A binder for this site has to satisfy two demands at once. The surface is rich in aromatic and greasy side chains, which reward close, water-excluding contact, but charged and polar groups are scattered through it, and these are costly to bury without a partner. A good binder must cover the first kind while answering the second.

The target is a DUF1064 domain-containing protein from Candidatus Scalindua sp., and the binder is a nanobody, which contacts it mainly through three loops, CDR1, CDR2 and CDR3. Every structure and every binding outcome described here is computed; none has been measured. Residues are numbered sequentially along each chain.

Target sequence: MSGARWTSKQLEAFEGKRPKVKAQWATIGGKKHYFRSQWEVDFAYYLEMLKQYKQIQEWEYEPKTFWFEQIKRGVRSYLPDFRVTEKDQSIIYYEVKGYMDARSKTKLKRMKKYYPDVKLQLVQASQIKEIRNKFSFLFK

Starting nanobody: QVQLQESGGGLVQPGGSLRLSCAASGSTLIPVFYGWYRQPPGKQREWVATIDFKGRTSYADSVKGRFAISRDNAKNTVYLQMNDLKPEDTAVYYCNAFANRPDSWGQGTQVTVSS

This is the structural model for those sequences.
């Protein structure tokens, strides 16, 4: 999967009931962070597994704020949930989302407009569920 | 760097059993995970089972209770015991020792369930 591209179908699939999320402290791979949801914790466990297997070089939680300096009001910045450094040194940002509200849609649109070369991928709750199934012994 | 070779497939009648093997070579390190996957005719490859280095297992719903994954770390080998086989289990079966992101696949081993 390459490039930061969202189809209308992907965006519409996130328009549903707002799920309950549980923000929490967790230490994963020796890194202590305040994660914003259980889905983020689950994805961090998955990324740490990939790092231990040398499928990726590194991962970071909330690593960099992108500013939309041309914007005077409203959504003026975006902080992706994760940055992953691949084995080939390429960088991919991930946003873990259970649903998409208007503010989140604006952030993605502005990333495409002002940072078109930044690779940003959306991770759906269904993809997290698949990971949990395959590696159920990693999750409790 | 780890090379994987599947074997043990064949033709079997419905209700029958087969045991697949997957031998790892090219490294003395014990893989942390093994996975079995299958590709039915004309369909996409799908996950079947996973086992970690401590022997903890996970299964796809379609095979739970009929298939059993196991490993022998001394032999660097993973197995898939398939019982109560059904026509829908017909597929090429693949093993893998990478996490959720395999880069390549071997030839696999054909399992055909037919009367």
């Amino acid at each position: 999967m390459s490039g930061a591209r969202w189809t209308s179908k992907q965006l519409e699939a996130f328009e549903g009931k707002r799920p309950k999320v549980k923000a929490q402290w967790a230490t994963i791979g020796g890194k202590k962070h305040y994660f914003r949801s259980q889905w983020e914790v689950d994805f961090a466990y998955y990324l740490e597994m990939l790092k231990q297997y040398k499928q990726i070089q590194e991962w970071e939680y909330e690593p960099k704020t992108f500013w939309f300096e041309q914007i005077k009001r409203g959504v003026r910045s975006y902080l992706p949930d994760f940055r992953v450094t691949e084995k080939d040194q390429s960088i991919i940002y991930y946003e873990v989302k259970g649903y998409m509200d208007a503010r989140s849609k604006t952030k993605l649109k502005r990333m495409k407009k002002y940072y078109p070369d930044v690779k940003l991928q959306l991770v759906q709750a269904s993809q997290i569920k698949e990971i949990r199934n395959k590696f159920s012994f990693l999750f409790k | 760097q780890v090379q994987l070779q599947e074997s043990g497939g064949g033709l079997v009648q419905p209700g029958g059993s087969l045991r697949l093997s997957c031998a790892a070579s090219g490294s003395t390190l014990i893989p942390v995970f093994y996975g079995w996957y299958r590709q039915p005719p004309g369909k996409q490859r799908e996950w079947v089972a996973t086992i970690d280095f401590k022997g903890r297992t996970s299964y796809a719903d379609s095979v739970k209770g009929r298939f059993a994954i196991s490993r022998d770390n001394a032999k660097n080998t993973v197995y898939l015991q398939m019982n109560d086989l059904k026509p829908e289990d017909t597929a090429v079966y693949y093993c893998n020792a990478f996490a959720n992101r395999p880069d390549s696949w071997g030839q696999g081993t054909q399992v055909t369930v037919s009367s």

On the target, Y46, M49, L50 and Y53 lie along one helix, with Q55 and I56 just beyond it. Near the chain's end, N133, K134, F135, S136 and F137 form a second patch, and E86 and Y94 sit on nearby strands. In the starting model, the binder's F33 (CDR1) reaches both patches, T50 (CDR2) uses its side chain to hydrogen-bond the backbone of target K134, and R101 (CDR3) forms a salt bridge with target E86. This is the first working design, the one each mutant is compared with until a better one replaces it.

The first mutant combines V32A in CDR1, S58A in CDR2 and N100D in CDR3. It outperforms the starting design in silico and becomes the working design. A32 still touches target Y53. Position 58 gives up a hydrogen bond to target S136 and rests against F137 instead. N100 hydrogen-bonds target K134, whereas D100 forms a salt bridge with it. Pairing opposite charges may help here, but the three mutations arrive together, so none can claim the gain.

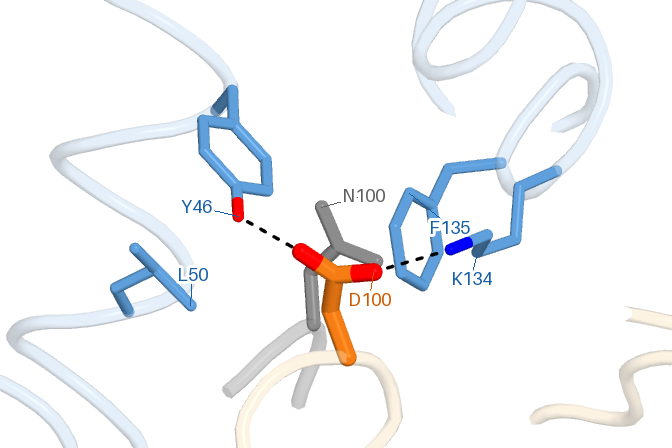
N100D, with the old side chain in gray, the new one in orange and target residues Y46, L50, K134 and F135 in blue; the old binder is laid onto the new pose. In every panel, a dashed line is a polar contact in that particular model; only those that persist from model to model count as bonds in the text.

The next mutant carries K54M, in CDR2. It is predicted to bind worse, so the working design stays. K54 has no lasting contact with the target, and the model does not place the mutant reliably. The change swaps a positive charge for a greasy side chain, but the contacts do not explain the loss.

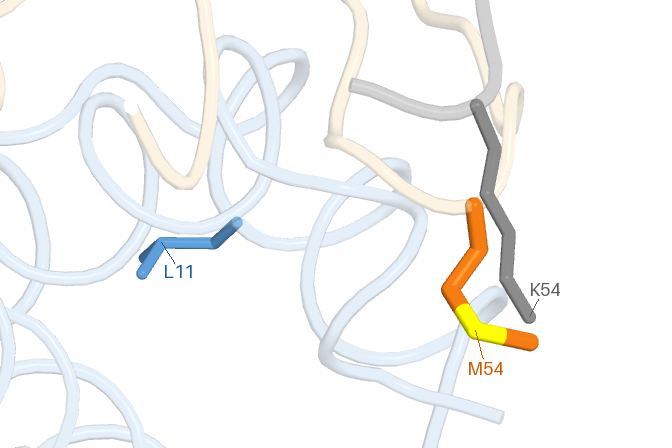
K54M in CDR2, with target residue L11 drawn.

A58I puts a larger side chain at a CDR2 position that now holds alanine. The mutation is expected to reduce affinity and is not kept. A58 lies against target F137, and the mutant's own placement is too uncertain to compare. One inference is that isoleucine is simply too bulky for the space beside F137.

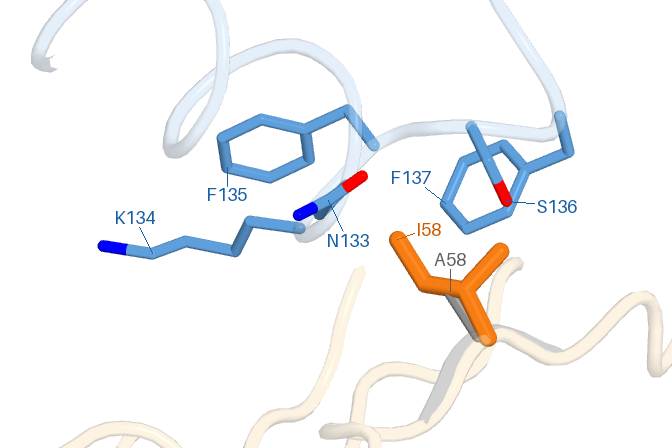
A58I, laid onto the earlier design's pose, with target residues N133, K134, F135, S136 and F137.

T50V, also in CDR2, exchanges two side chains of nearly equal size. Predicted affinity decreases sharply, and the working design is unchanged. T50 touches target F135 and F137 while its side chain hydrogen-bonds the backbone of K134. Valine can fill similar space but has no hydroxyl, so the lost hydrogen bond is the likely reason, although the mutant's pose is again unreliable.

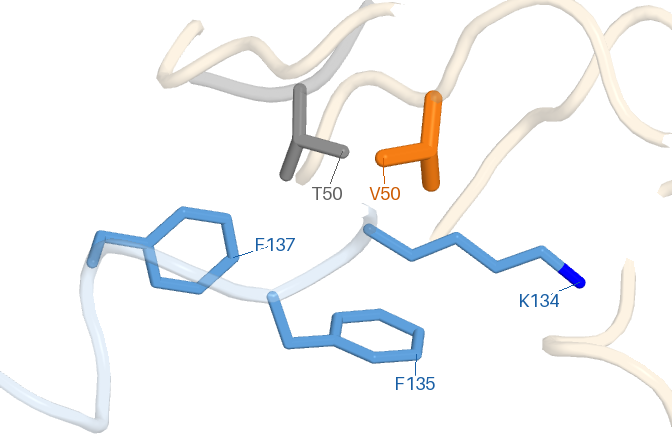
T50V, with target residues K134, F135 and F137.

In CDR3, A99M replaces a small side chain with a long, flexible one. The mutant performs on a par with the working design in silico and is not carried forward. A99 makes only marginal contact with target M49. M99 reaches Y46, M49, L50 and F135, and its backbone hydrogen-bonds Y46. Yet the whole pose shifts, and the binder's F33 loses its contact with M49. The new contacts may be offset by what the shift costs.

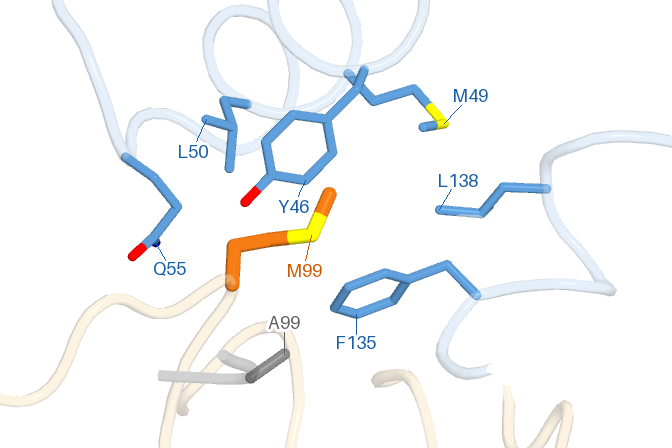
A99M, with the old binder laid onto the new pose and target residues Y46, M49, L50, Q55, F135 and L138 drawn.

F33Y adds a hydroxyl to an aromatic ring in CDR1. The modelled interface improves, and this mutant becomes the working design. F33 lies against target M49, Y53 and F137; after a shift in pose, Y33 lies against F135. The binder's framework residue Y37 gains a hydrogen bond to K134, while T50 loses its contact with F137. That new hydrogen bond may contribute, but the contacts do not show what the added hydroxyl itself does.

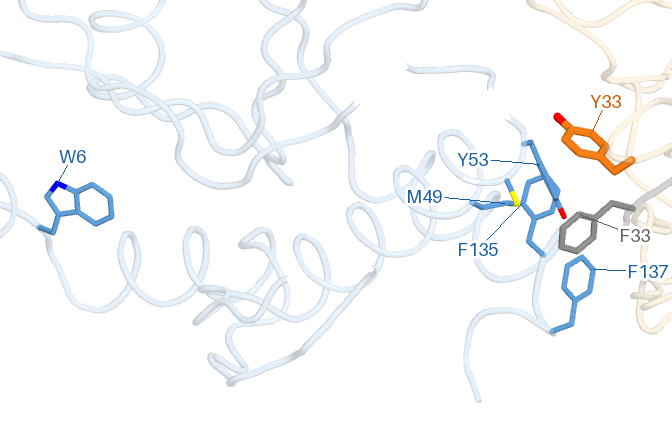
F33Y, with target residues W6, M49, Y53, F135 and F137.

Three mutations come next: A58L in CDR2, with D100Y and R101T in CDR3. Together they are predicted to bind far worse, and the working design stands. In the current pose D100 forms a salt bridge with target K87, R101 forms one with E86, and A58 touches F137. The mutant has no reliable pose, but neither tyrosine nor threonine carries the charge needed for those salt bridges. That may account for much of the fall, though the three changes cannot be separated.

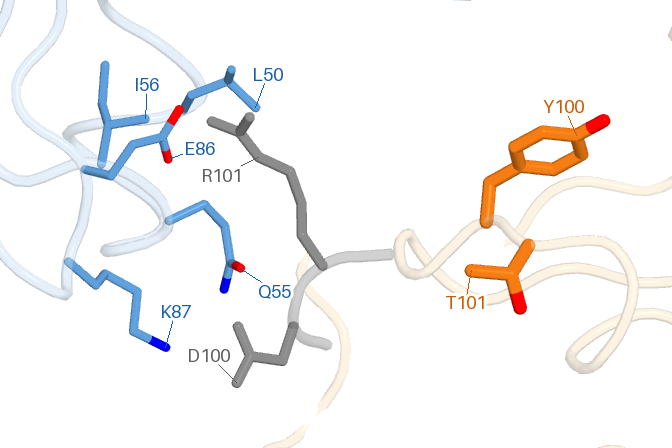
D100Y and R101T, laid onto the earlier design's pose, with target residues L50, Q55, I56, E86 and K87.

R101M changes one of those CDR3 positions alone. This mutant underperforms in silico and is set aside. R101's salt bridge with target E86 disappears, and M101 finds no lasting contact in its place. The backbone of A99 also loses a hydrogen bond to Q55, while R56 gains one to Y53. Methionine is long but uncharged, so it probably leaves E86 without a partner.

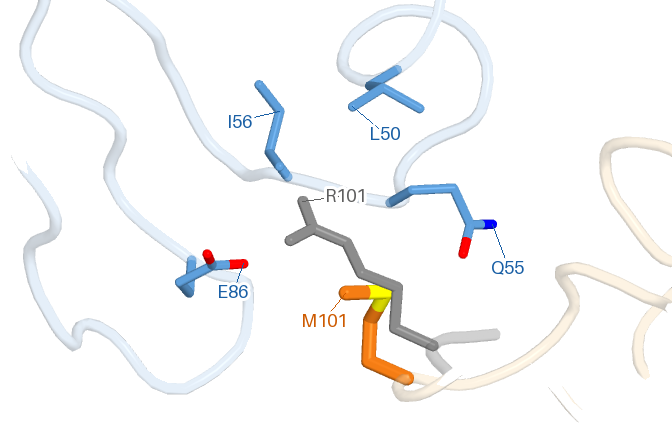
R101M, with target residues L50, Q55, I56 and E86.

The following mutant holds three CDR2 mutations, T50S, F53I and R56Q. It is expected to reduce affinity by a wide margin, so nothing changes in the working design. S50 keeps the hydrogen bond to K134's backbone but loses contact with target F135. The binder's F53 touches target Y53, and I53 does not. Q56 still rests against F137, while D52 loses a hydrogen bond to Y53 as the pose shifts. Reduced side-chain contact with the aromatic residues is a plausible cause, but no single mutation can be blamed.

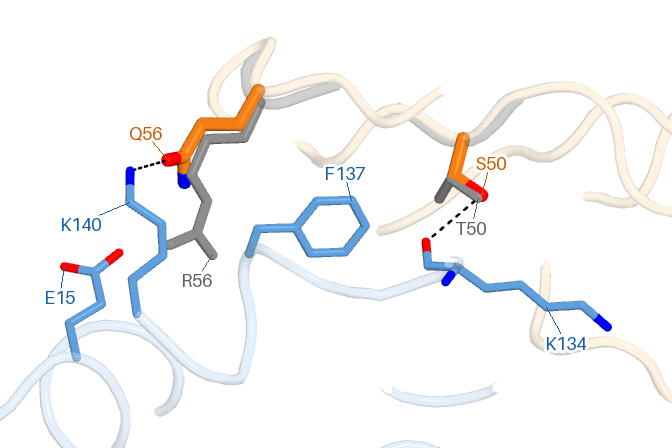
T50S and R56Q, with the old binder laid onto the new pose and target residues E15, K134, F137 and K140 drawn.

F53L in CDR2 is paired with D103E in CDR3. Predicted affinity increases, and the pair is carried forward. L53 keeps the contact with target Y53, and E103 forms a salt bridge with K134 where D103 has no lasting contact. Glutamate's extra length may let its charge reach the lysine, but the test does not show which mutation matters.

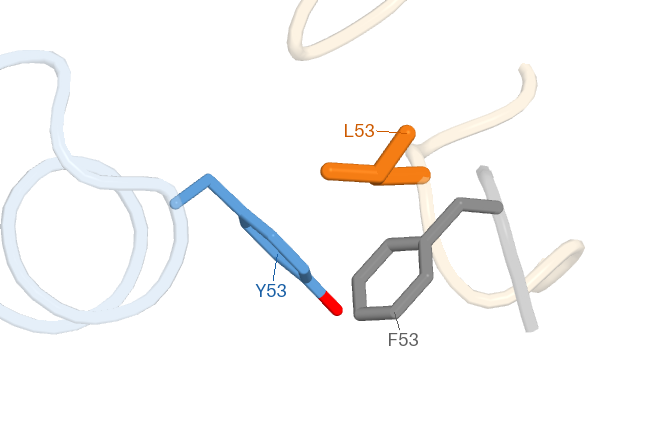
F53L, with target residue Y53.

K54R in CDR2 is joined by P102I in CDR3. The mutant outperforms the working design by a large margin in silico and replaces it. K54 makes only slight contact with target Q52 and Y53, whereas R54 rests firmly against Y53. I102, like P102, has no lasting contact. Elsewhere, the backbones of D100 and R101 gain hydrogen bonds to Q55, while E103 loses its salt bridge with K134. Arginine's larger charged group may suit the tyrosine ring, though the share owed to each mutation is unknown.

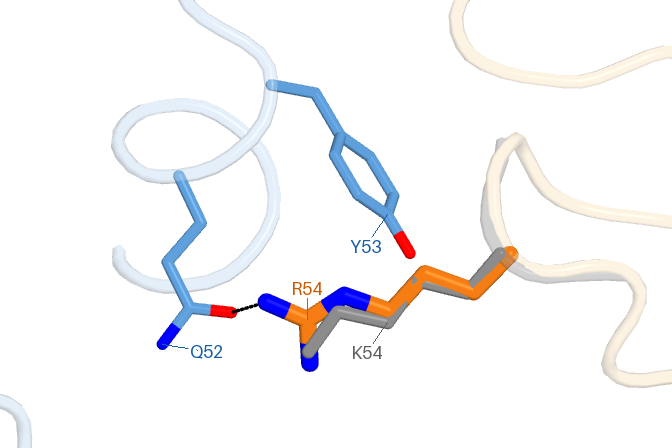
K54R, with target residues Q52 and Y53.

Y33L in CDR1 comes with T57M in CDR2. The modelled interface deteriorates badly, and the working design remains. Both Y33 and L33 touch target M49 and F135, and position 57 only grazes F137 in either case. R101 loses a hydrogen bond to Y94, while Y37 gains contact with K134. Losing the aromatic ring at position 33 may matter, but these modest differences do not fully explain so large a drop.

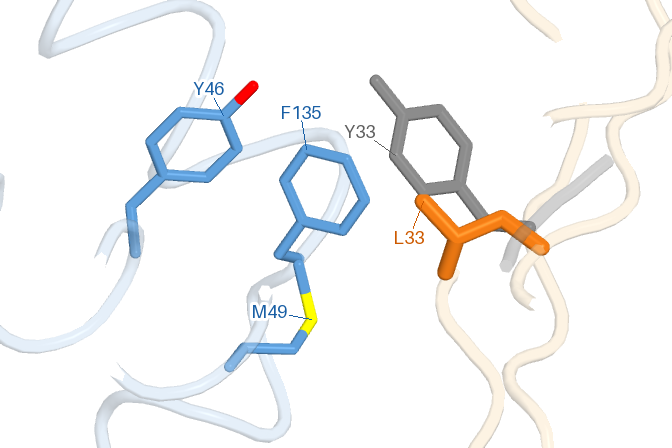
Y33L, with target residues Y46, M49 and F135.

L29S introduces a small polar side chain in CDR1. Predicted affinity holds steady, and the mutation is not adopted. Neither residue has lasting contact with the target, which fits the flat result.

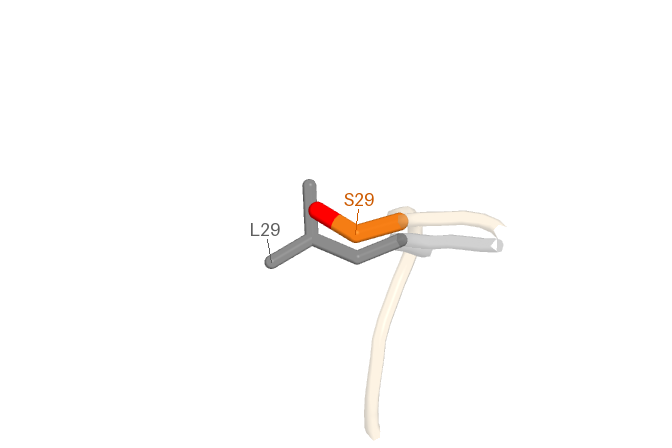
L29S in CDR1, where no target residue is close enough to be drawn.

I30N in CDR1 is combined with A99L in CDR3. This mutant matches the working design in silico, which therefore stays as it is. Position 30 has no lasting contact before or after, and position 99 only brushes target Q55 with either side chain. With so little altered at the interface, little change is unsurprising.

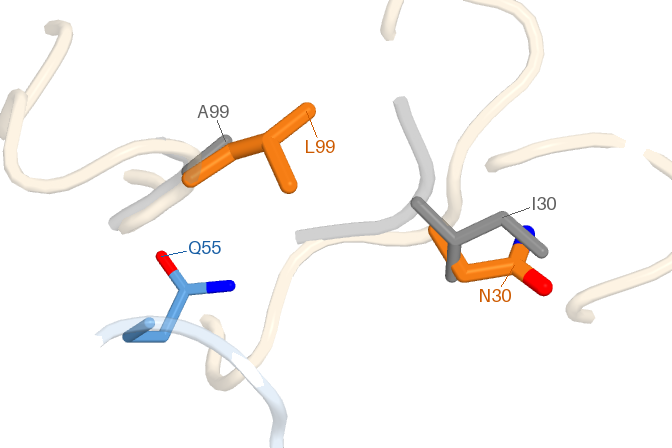
A99L and I30N, with target residue Q55.

D52I replaces an acidic CDR2 side chain with a greasy one. It is predicted to bind far worse and is rejected. D52 hydrogen-bonds target Y53 and touches both Y53 and F137. I52 keeps those two contacts and adds F135, but its hydrogen bond is gone, as is the one from R56 to Y53. Extra greasy contact apparently does not repay the lost polar interactions.

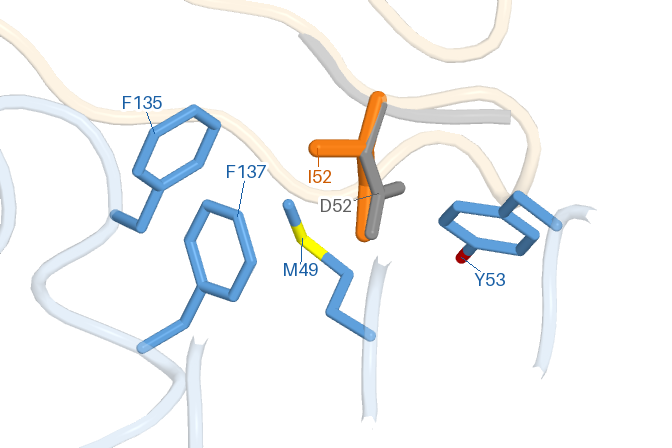
D52I, with target residues M49, Y53, F135 and F137.

The best design overall is therefore the one that gained K54R and P102I. It carries V32A, F33Y, F53L, K54R, S58A, N100D, P102I and D103E, and is predicted to bind far better than the starting nanobody.

Final nanobody: QVQLQESGGGLVQPGGSLRLSCAASGSTLIPAYYGWYRQPPGKQREWVATIDLRGRTAYADSVKGRFAISRDNAKNTVYLQMNDLKPEDTAVYYCNAFADRIESWGQGTQVTVSS

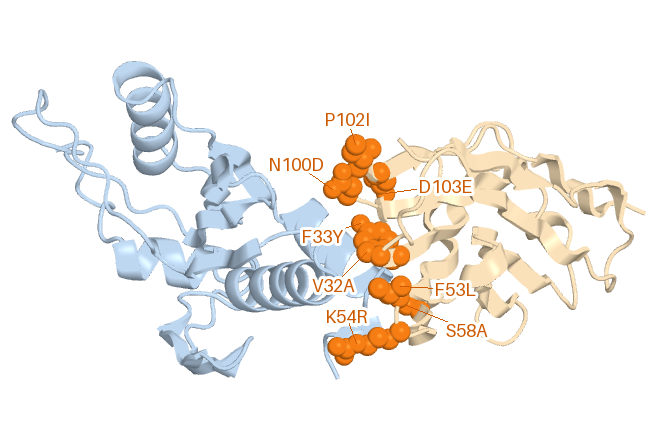
The whole final complex, with the target in pale blue, the binder in pale orange and the side chains that differ from the start shown as orange spheres.

What the predictions favor for this target is a binder that covers the aromatic patches without giving up its polar anchors. Position 50 wants threonine, which both hydrogen-bonds K134's backbone and touches F135. Position 52 wants aspartate, facing Y53, and position 101 wants arginine, facing E86. Position 33 favors tyrosine over phenylalanine; leucine looks poor there, though it was tested only alongside T57M. Position 58 should stay small, since isoleucine alone is unfavorable.

Other lessons are less certain. Position 54 seems to prefer a basic residue: methionine does worse than lysine, while arginine appears in a much better mutant that also carries P102I. Leucine at 53 and an acid at 100 belong to successful combinations, but neither has been isolated. Positions 29, 30 and 99 tolerate the changes tried and offer little gain. Above all, avoid trading a polar or charged side chain for a greasy one at 50, 52, 54 or 101: each such swap, tested alone, lowers predicted affinity, even where the new residue fits the space or gains contacts.